User: The target is a thermonuclease family protein from Oscillatoriales, possibly a single domain of it, and the binder is a 77-residue minibinder.

Target: MNIQRVLSGQTLEVAAVQNQADSNIKVQLIGVSAPDLRQRPWGELAKERLQEMIGEKPVLLESDLEPKDQFDRQLAYVWQDGKLLNEQVLREGLALFRPRSLNRKYDERLERAQEYARVMGLGIWNPDQALRLPPEQFRQQYR

Starting binder: MSFKSLREEYRYFGKEFIDSMKEEGFSEKSIKAAKKAREEAKTPSPSDIQYLVFRGVKENGEYKKLKKLLRKIVLGE

Here is the predicted structure of the unmutated complex.
Amino acid sequence: MNIQRVLSGQTLEVAAVQNQADSNIKVQLIGVSAPDLRQRPWGELAKERLQEMIGEKPVLLESDLEPKDQFDRQLAYVWQDGKLLNEQVLREGLALFRPRSLNRKYDERLERAQEYARVMGLGIWNPDQALRLPPEQFRQQYR
Amino acid sequence: MSFKSLREEYRYFGKEFIDSMKEEGFSEKSIKAAKKAREEAKTPSPSDIQYLVFRGVKENGEYKKLKKLLRKIVLGE
């Protein structure tokens, strides 16, 4: 499927029908809790880096046990060229690993990616520019 | 104690992490900074605790030593 745009470090927009913008659907990356766009600098940096990873190439979407959330947004593992982008985002320190209810197929792999980023001090784990407030807590405080 | 359990202990920078810093010869200033970080973190999450530990150890010039220790213990290198 072709990506129309990256909305954040955890959300993509894809076209269900080519060249029909009103057919676009939002896809959430399973296991990825990206910084809120208002959390500077990482909200925008995570978005930009994910766009850079994807480039103009198509992606494959894989569902787990719960393919949609309660708001009818698609939940997916996103693959490109044999790489799991959910994992790559975490490994580069662009987001927090957030295990969810039944969607746990790649949890061990995703957790290891986060541990790598933490140990190496990458992205949000860099002490010079750390994301100290988890995205969910940020959204609660700044609603 | 399993490798997984030991890895989780270092995630929160607890007593066994502090003991490992002592065994590896970290300065007393770095050890004090790491101990203080757990007590001064505003959230129980590893993101705030780690920020304080890494910053404190880095200010004492031992950041590379800390990363080397964590690569060995957490990543198995």

Where do they meet?

Advisor: At a target helix bearing Glu111, Glu115, Arg118 and Val119, and the following loop with Trp125, Pro127 and Arg132. All structures and binding outcomes here are computed, not measured.

User: The starting binder is the current lead. Would the mutations Gly14→Asp, Phe54→Arg and Val74→Phe weaken or strengthen binding?

Advisor: Weaken it, by prediction. The pose changes: binder position 54 leaves the target's Pro127 and hydrogen-bonds to the backbone of Val119 and Met120. Phe74 adds contact with target Tyr116, while position 14 makes no lasting contact. No single mutation can be blamed.

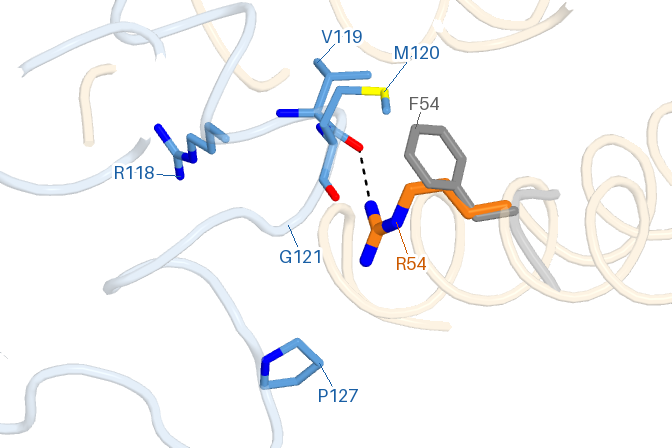
Phe54→Arg near target Val119, Met120 and Pro127, with the old binder overlaid on the new pose (old side chain gray, new orange, target blue). Only one of the repeated predictions is pictured each time, with dashes for its possible hydrogen bonds; the discussion ignores those that don't recur across predictions.

User: Would Leu75→His bind less well than the current lead?

Advisor: Yes, far less well in the prediction. Leu75, in binder helix 5, rests against the target's Tyr116 and Val119; with histidine, no reliable pose emerges. A polar ring probably suits that hydrophobic patch poorly.

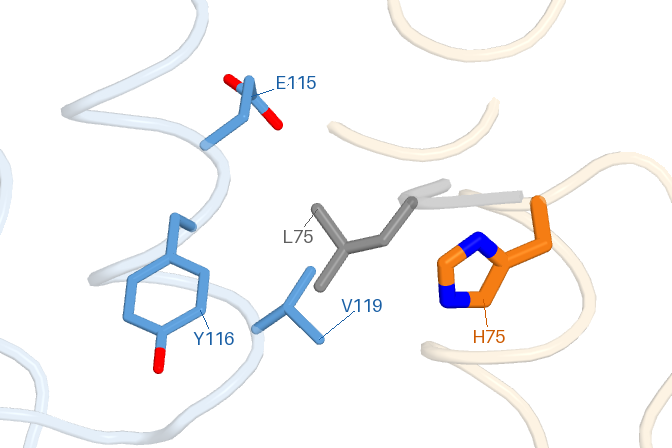
Leu75→His overlaid on the earlier pose, near target Tyr116 and Val119.

User: Where does Asp48→Glu fall: stronger, weaker or no change?

Advisor: No predicted change. Either acid in binder helix 4 lies against the target's Arg132 and forms a salt bridge, so the extra length seems tolerated.

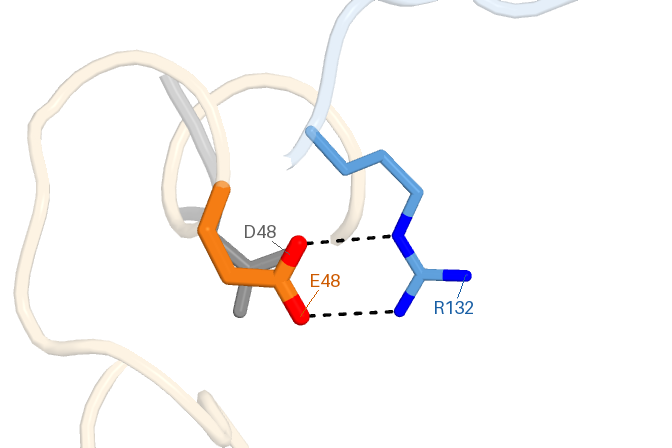
Asp48→Glu beside target Arg132.

User: Is Arg11→Asp worth pursuing?

Advisor: Yes, it is predicted to bind better and becomes the current lead. Arg11, in binder helix 1, has salt bridges to target Glu111 and Glu115 and a backbone hydrogen bond to Arg118, but also brings like charges together there. Asp11 only grazes Arg118. Relieving that repulsion may help, though the contacts don't fully explain the gain.

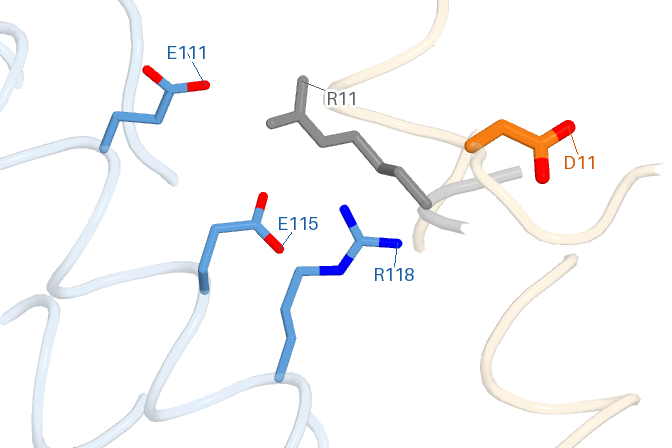
Arg11→Asp with target Glu111, Glu115 and Arg118.

User: True or false: with Ser47→Glu, Gln50→Tyr and Leu52→Ser, binding falls below the current lead's.

Advisor: True, predicted binding drops sharply, and the pose is uncertain. In the lead, helix 4 sets Ser47 and Gln50 against the target's Trp125, Gln50 hydrogen-bonds to Arg118, and Leu52 brushes Arg132. This design can't separate their effects.

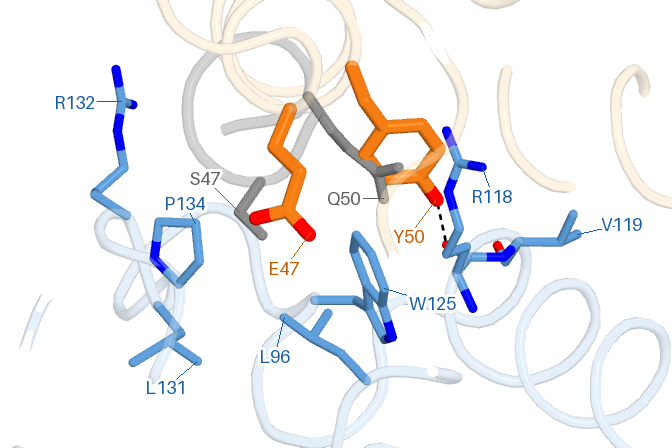
Gln50→Tyr and Ser47→Glu near target Arg118, Trp125 and Arg132.

User: Does Lys36→Glu impair binding?

Advisor: No, predicted binding is preserved. Neither residue, in binder helix 3, holds a contact with the target. Binder Ser47 gains a hydrogen bond to the backbone of target Arg132, without evident benefit, and the lead stays.

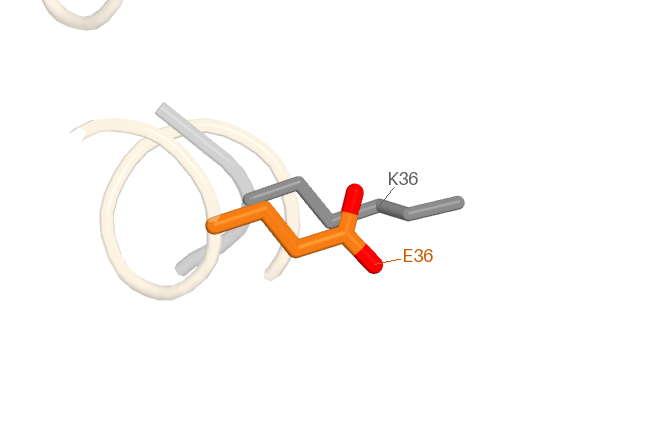
Lys36→Glu, with no target residue close enough to draw.

User: Weaker or stronger with Glu9→Lys, Arg71→Leu and Leu75→Trp?

Advisor: Much weaker, the prediction says. In binder helix 5, Leu71 keeps the target's Val119 but loses Met120, while Trp75 keeps Tyr116 and trades Val119 for Arg112. Position 9 makes no lasting contact. Poorer coverage of the hydrophobic patch may outweigh binder Tyr12's new contact with target Glu115.

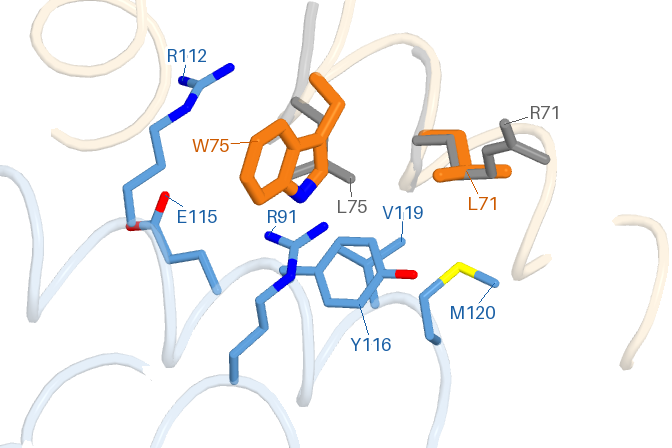
Leu75→Trp and Arg71→Leu near target Arg112, Tyr116, Val119 and Met120.

User: Would Ser47→Ala, Leu70→Pro and Leu75→Ile bind less well?

Advisor: Yes, far less well by prediction, with no dependable pose. In the lead, Ser47 meets the target's Trp125 and both leucines touch Val119. Proline could disrupt binder helix 5, though its effect isn't isolated.

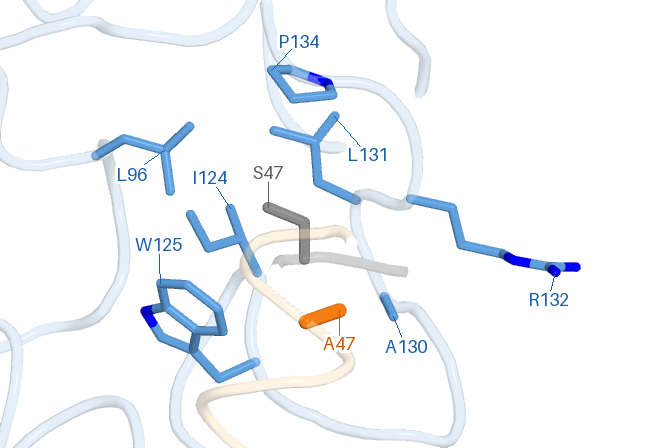
Ser47→Ala overlaid on the earlier pose, near target Trp125 and Arg132.

User: Stronger, weaker or no change for Asp11→Met, Phe54→Tyr and Asn60→Ser?

Advisor: Stronger, as predicted, so all three enter the current lead. Met11 lies against the target's Arg118 and Val119, with a backbone hydrogen bond to Arg118. Tyr54 keeps phenylalanine's contact with Pro127 and adds hydrogen bonds to the backbone of Arg118 and Val119, presumably through its hydroxyl. Position 60 makes no lasting contact. Binder Arg7 also pairs with target Glu115, although Arg7 and Glu8 now approach like charges. The credit can't be divided.

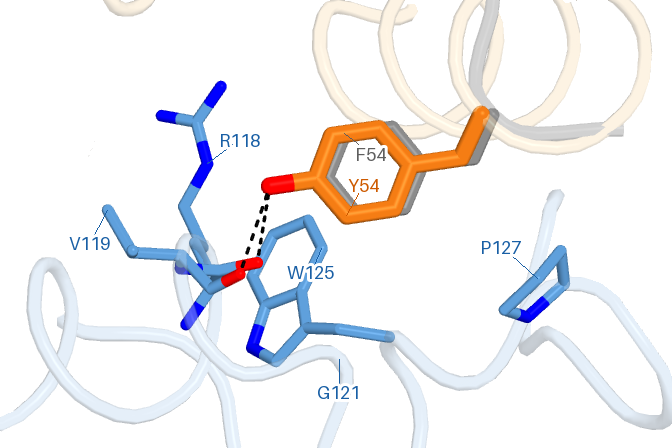
Phe54→Tyr near target Arg118, Val119 and Pro127.

User: Is Lys36→Glu worth pursuing on this lead?

Advisor: Not for binding, which is predicted to be unchanged. The position still makes no steady contact, so its charge seems unimportant.

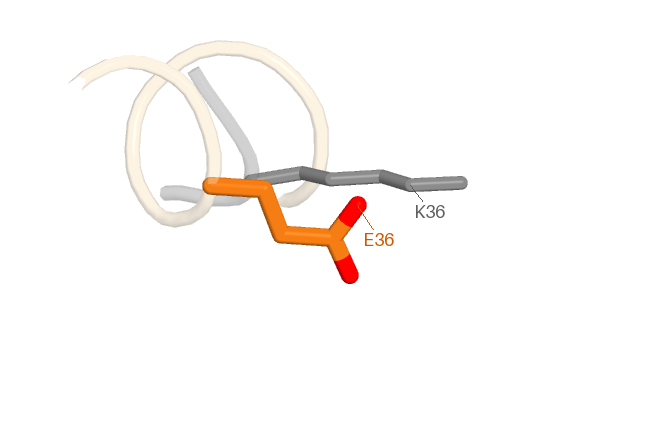
Lys36→Glu, again with no target residue near enough to show.

User: True or false: Gln50→Tyr alone binds less well than the current lead.

Advisor: True, far less well in the prediction, and no trustworthy pose remains. Gln50 hydrogen-bonds to both the side chain and backbone of target Arg118 while resting on Trp125. A bulky ring probably can't reproduce that fit, which could account for the earlier triple mutant containing it.

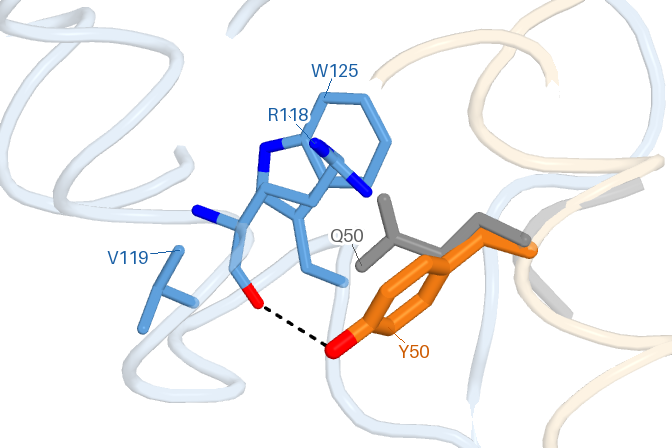
Gln50→Tyr near target Arg118, Val119 and Trp125.

User: Is binding impaired by Ser45→Ala, Gln50→Leu and Leu52→Ala?

Advisor: Yes, severely in the prediction, and the pose is unresolved. In the lead, loop residue Ser45 touches the target's Pro134 and Leu52 skims Arg132. Leucine can't make Gln50's hydrogen bonds, a plausible cause, although the other mutations may contribute.

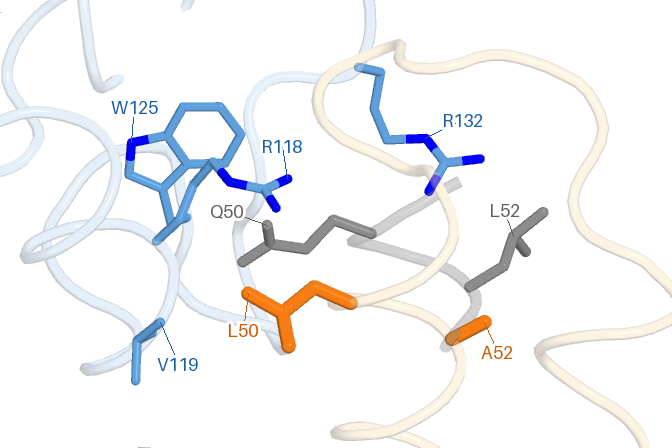
Gln50→Leu and Leu52→Ala near target Arg118, Trp125 and Arg132.

User: Would Met11→Glu bind more weakly or more strongly?

Advisor: Far more weakly, most likely, going by the prediction. Glu11 loses methionine's hold on the target's Arg118 and Val119, and binder Arg7 loses its salt bridge to Glu115. That suggests aspartate's earlier gain came from removing arginine more than from adding negative charge.

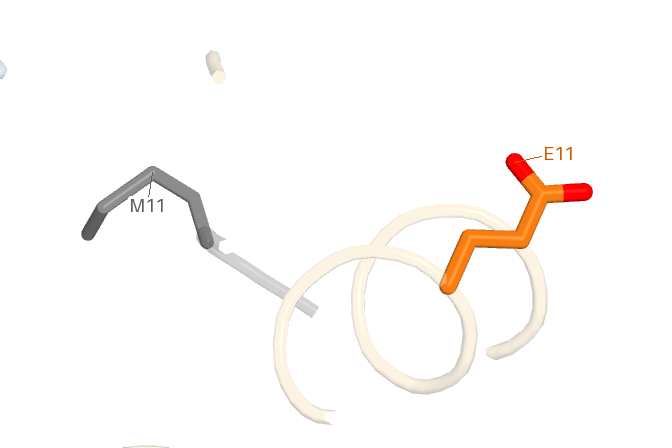
Met11→Glu with the old binder overlaid on the new pose and no target residue close enough to draw.

User: Would Phe3→Tyr bind less well?

Advisor: No, it is expected to bind about as well. Neither ring, early in binder helix 1, engages the target. Binder Met11 and Ser47 gain contacts with target Glu115 and Arg132 respectively, but the lead stays.

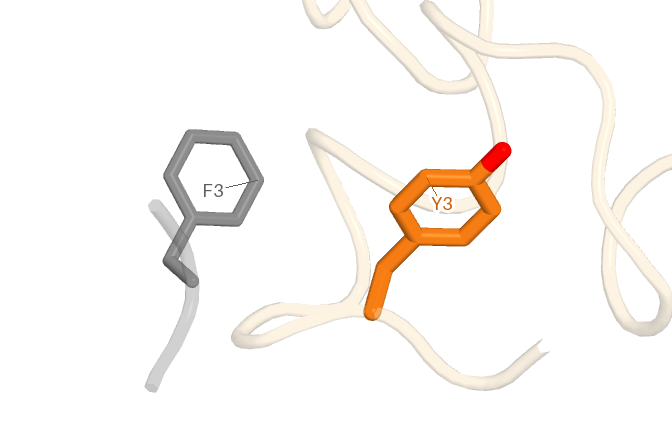
Phe3→Tyr with the old binder overlaid on the new pose and no target residue within drawing range.

User: How would you sort Gln50→Glu: stronger, weaker or no change?

Advisor: A much weaker predicted binder. Glu50 keeps the target's Trp125 and forms a salt bridge with Arg118, but loses the hydrogen bond to its backbone. Binder Met11 and Tyr54 also lose interactions with target Val119. Glutamine's amide can donate a hydrogen bond and a carboxylate can't, which probably matters more here than charge pairing.

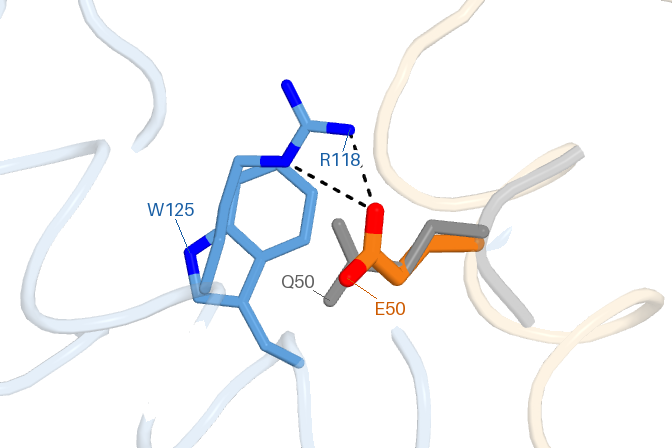
Gln50→Glu beside target Arg118 and Trp125.

User: Is Glu8→Arg worth pursuing?

Advisor: Yes, it is predicted to bind better and becomes the current lead. In binder helix 1, Glu8 sits near the target's like-charged Glu111, whereas Arg8 forms a salt bridge with it. Binder Lys4 and Arg7 also pair with target Glu108, and Val74 gains a backbone hydrogen bond to target Arg112. Turning repulsion into attraction likely settles the helix against this acidic patch.

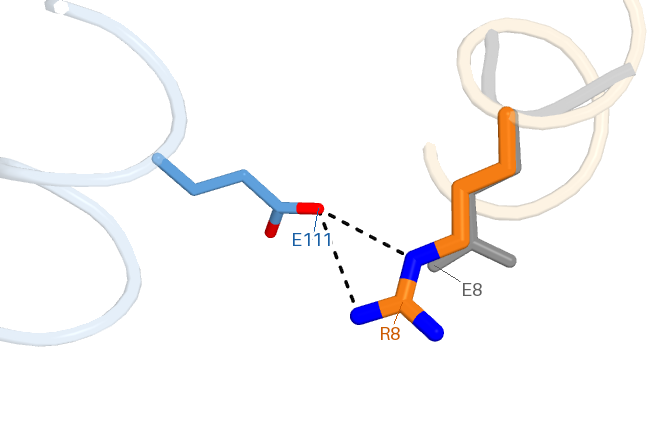
Glu8→Arg beside target Glu111.

User: True or false: with Arg7→Asp, Pro46→Tyr and Tyr54→Asp, binding falls below the current lead's.

Advisor: True, far below in the prediction. Asp7 loses the salt bridges to target Glu108 and Glu115. Asp54 keeps Pro127 but loses the hydrogen bonds to the target backbone, and binder Lys4 and Met11 lose interactions too. Tyr46 packs more fully than proline against the target's Arg118 and Trp125 and hydrogen-bonds to Gln114, but any benefit is hidden in the combined result.

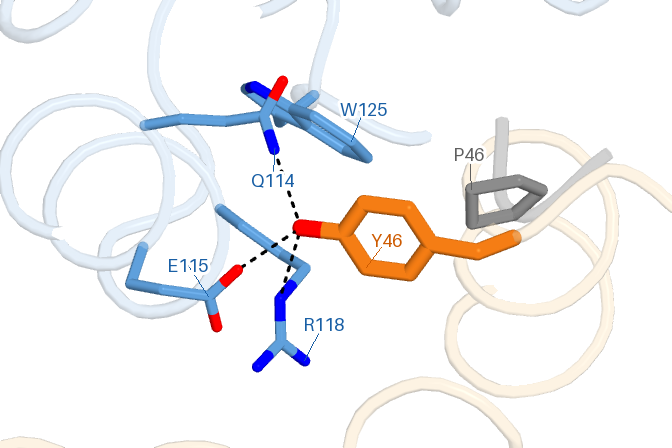
Pro46→Tyr near target Gln114, Arg118 and Trp125.

User: Which design is best overall?

Advisor: The one carrying Glu8→Arg, Arg11→Met, Phe54→Tyr and Asn60→Ser. It is predicted to bind far better than the start, with a confidently modelled interface.

Final binder: MSFKSLRREYMYFGKEFIDSMKEEGFSEKSIKAAKKAREEAKTPSPSDIQYLVYRGVKESGEYKKLKKLLRKIVLGE

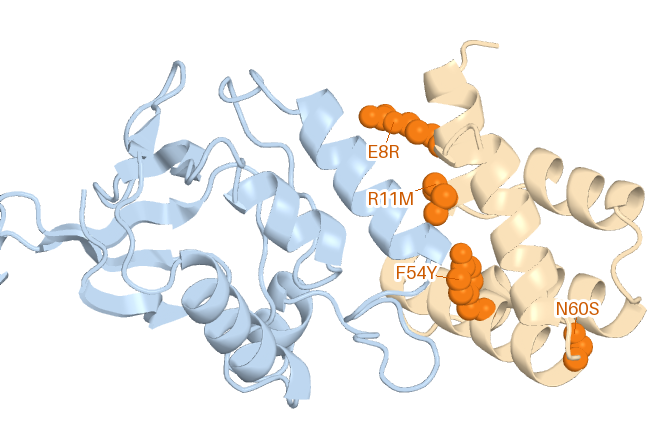
The final complex, with the target pale blue, the binder pale orange and side chains differing from the start as orange spheres.

User: What does this target want from a binder?

Advisor: The predictions favor a neutral amide, Gln50, hydrogen-bonding to the target's Arg118 and resting on Trp125. Around target Tyr116, Val119 and Met120, they favor nonpolar packing from binder Met11, Leu70, Val74 and Leu75, joined by Arg71. Binder Tyr51 and Tyr63 cover target Pro127, as does Tyr54, which also reaches the target backbone, though its benefit is never isolated.

Charges should be complementary: binder Lys4, Arg7 and Arg8 facing the target's Glu108, Glu111 and Glu115, either acid at binder position 48 facing Arg132, and binder Lys58 facing Asp128. Binder positions 3 and 36 tolerate the swaps tried.

The predictions argue against replacing the binder's Gln50, putting histidine at 75, placing arginine or glutamate at 11, and leaving an acid at 8.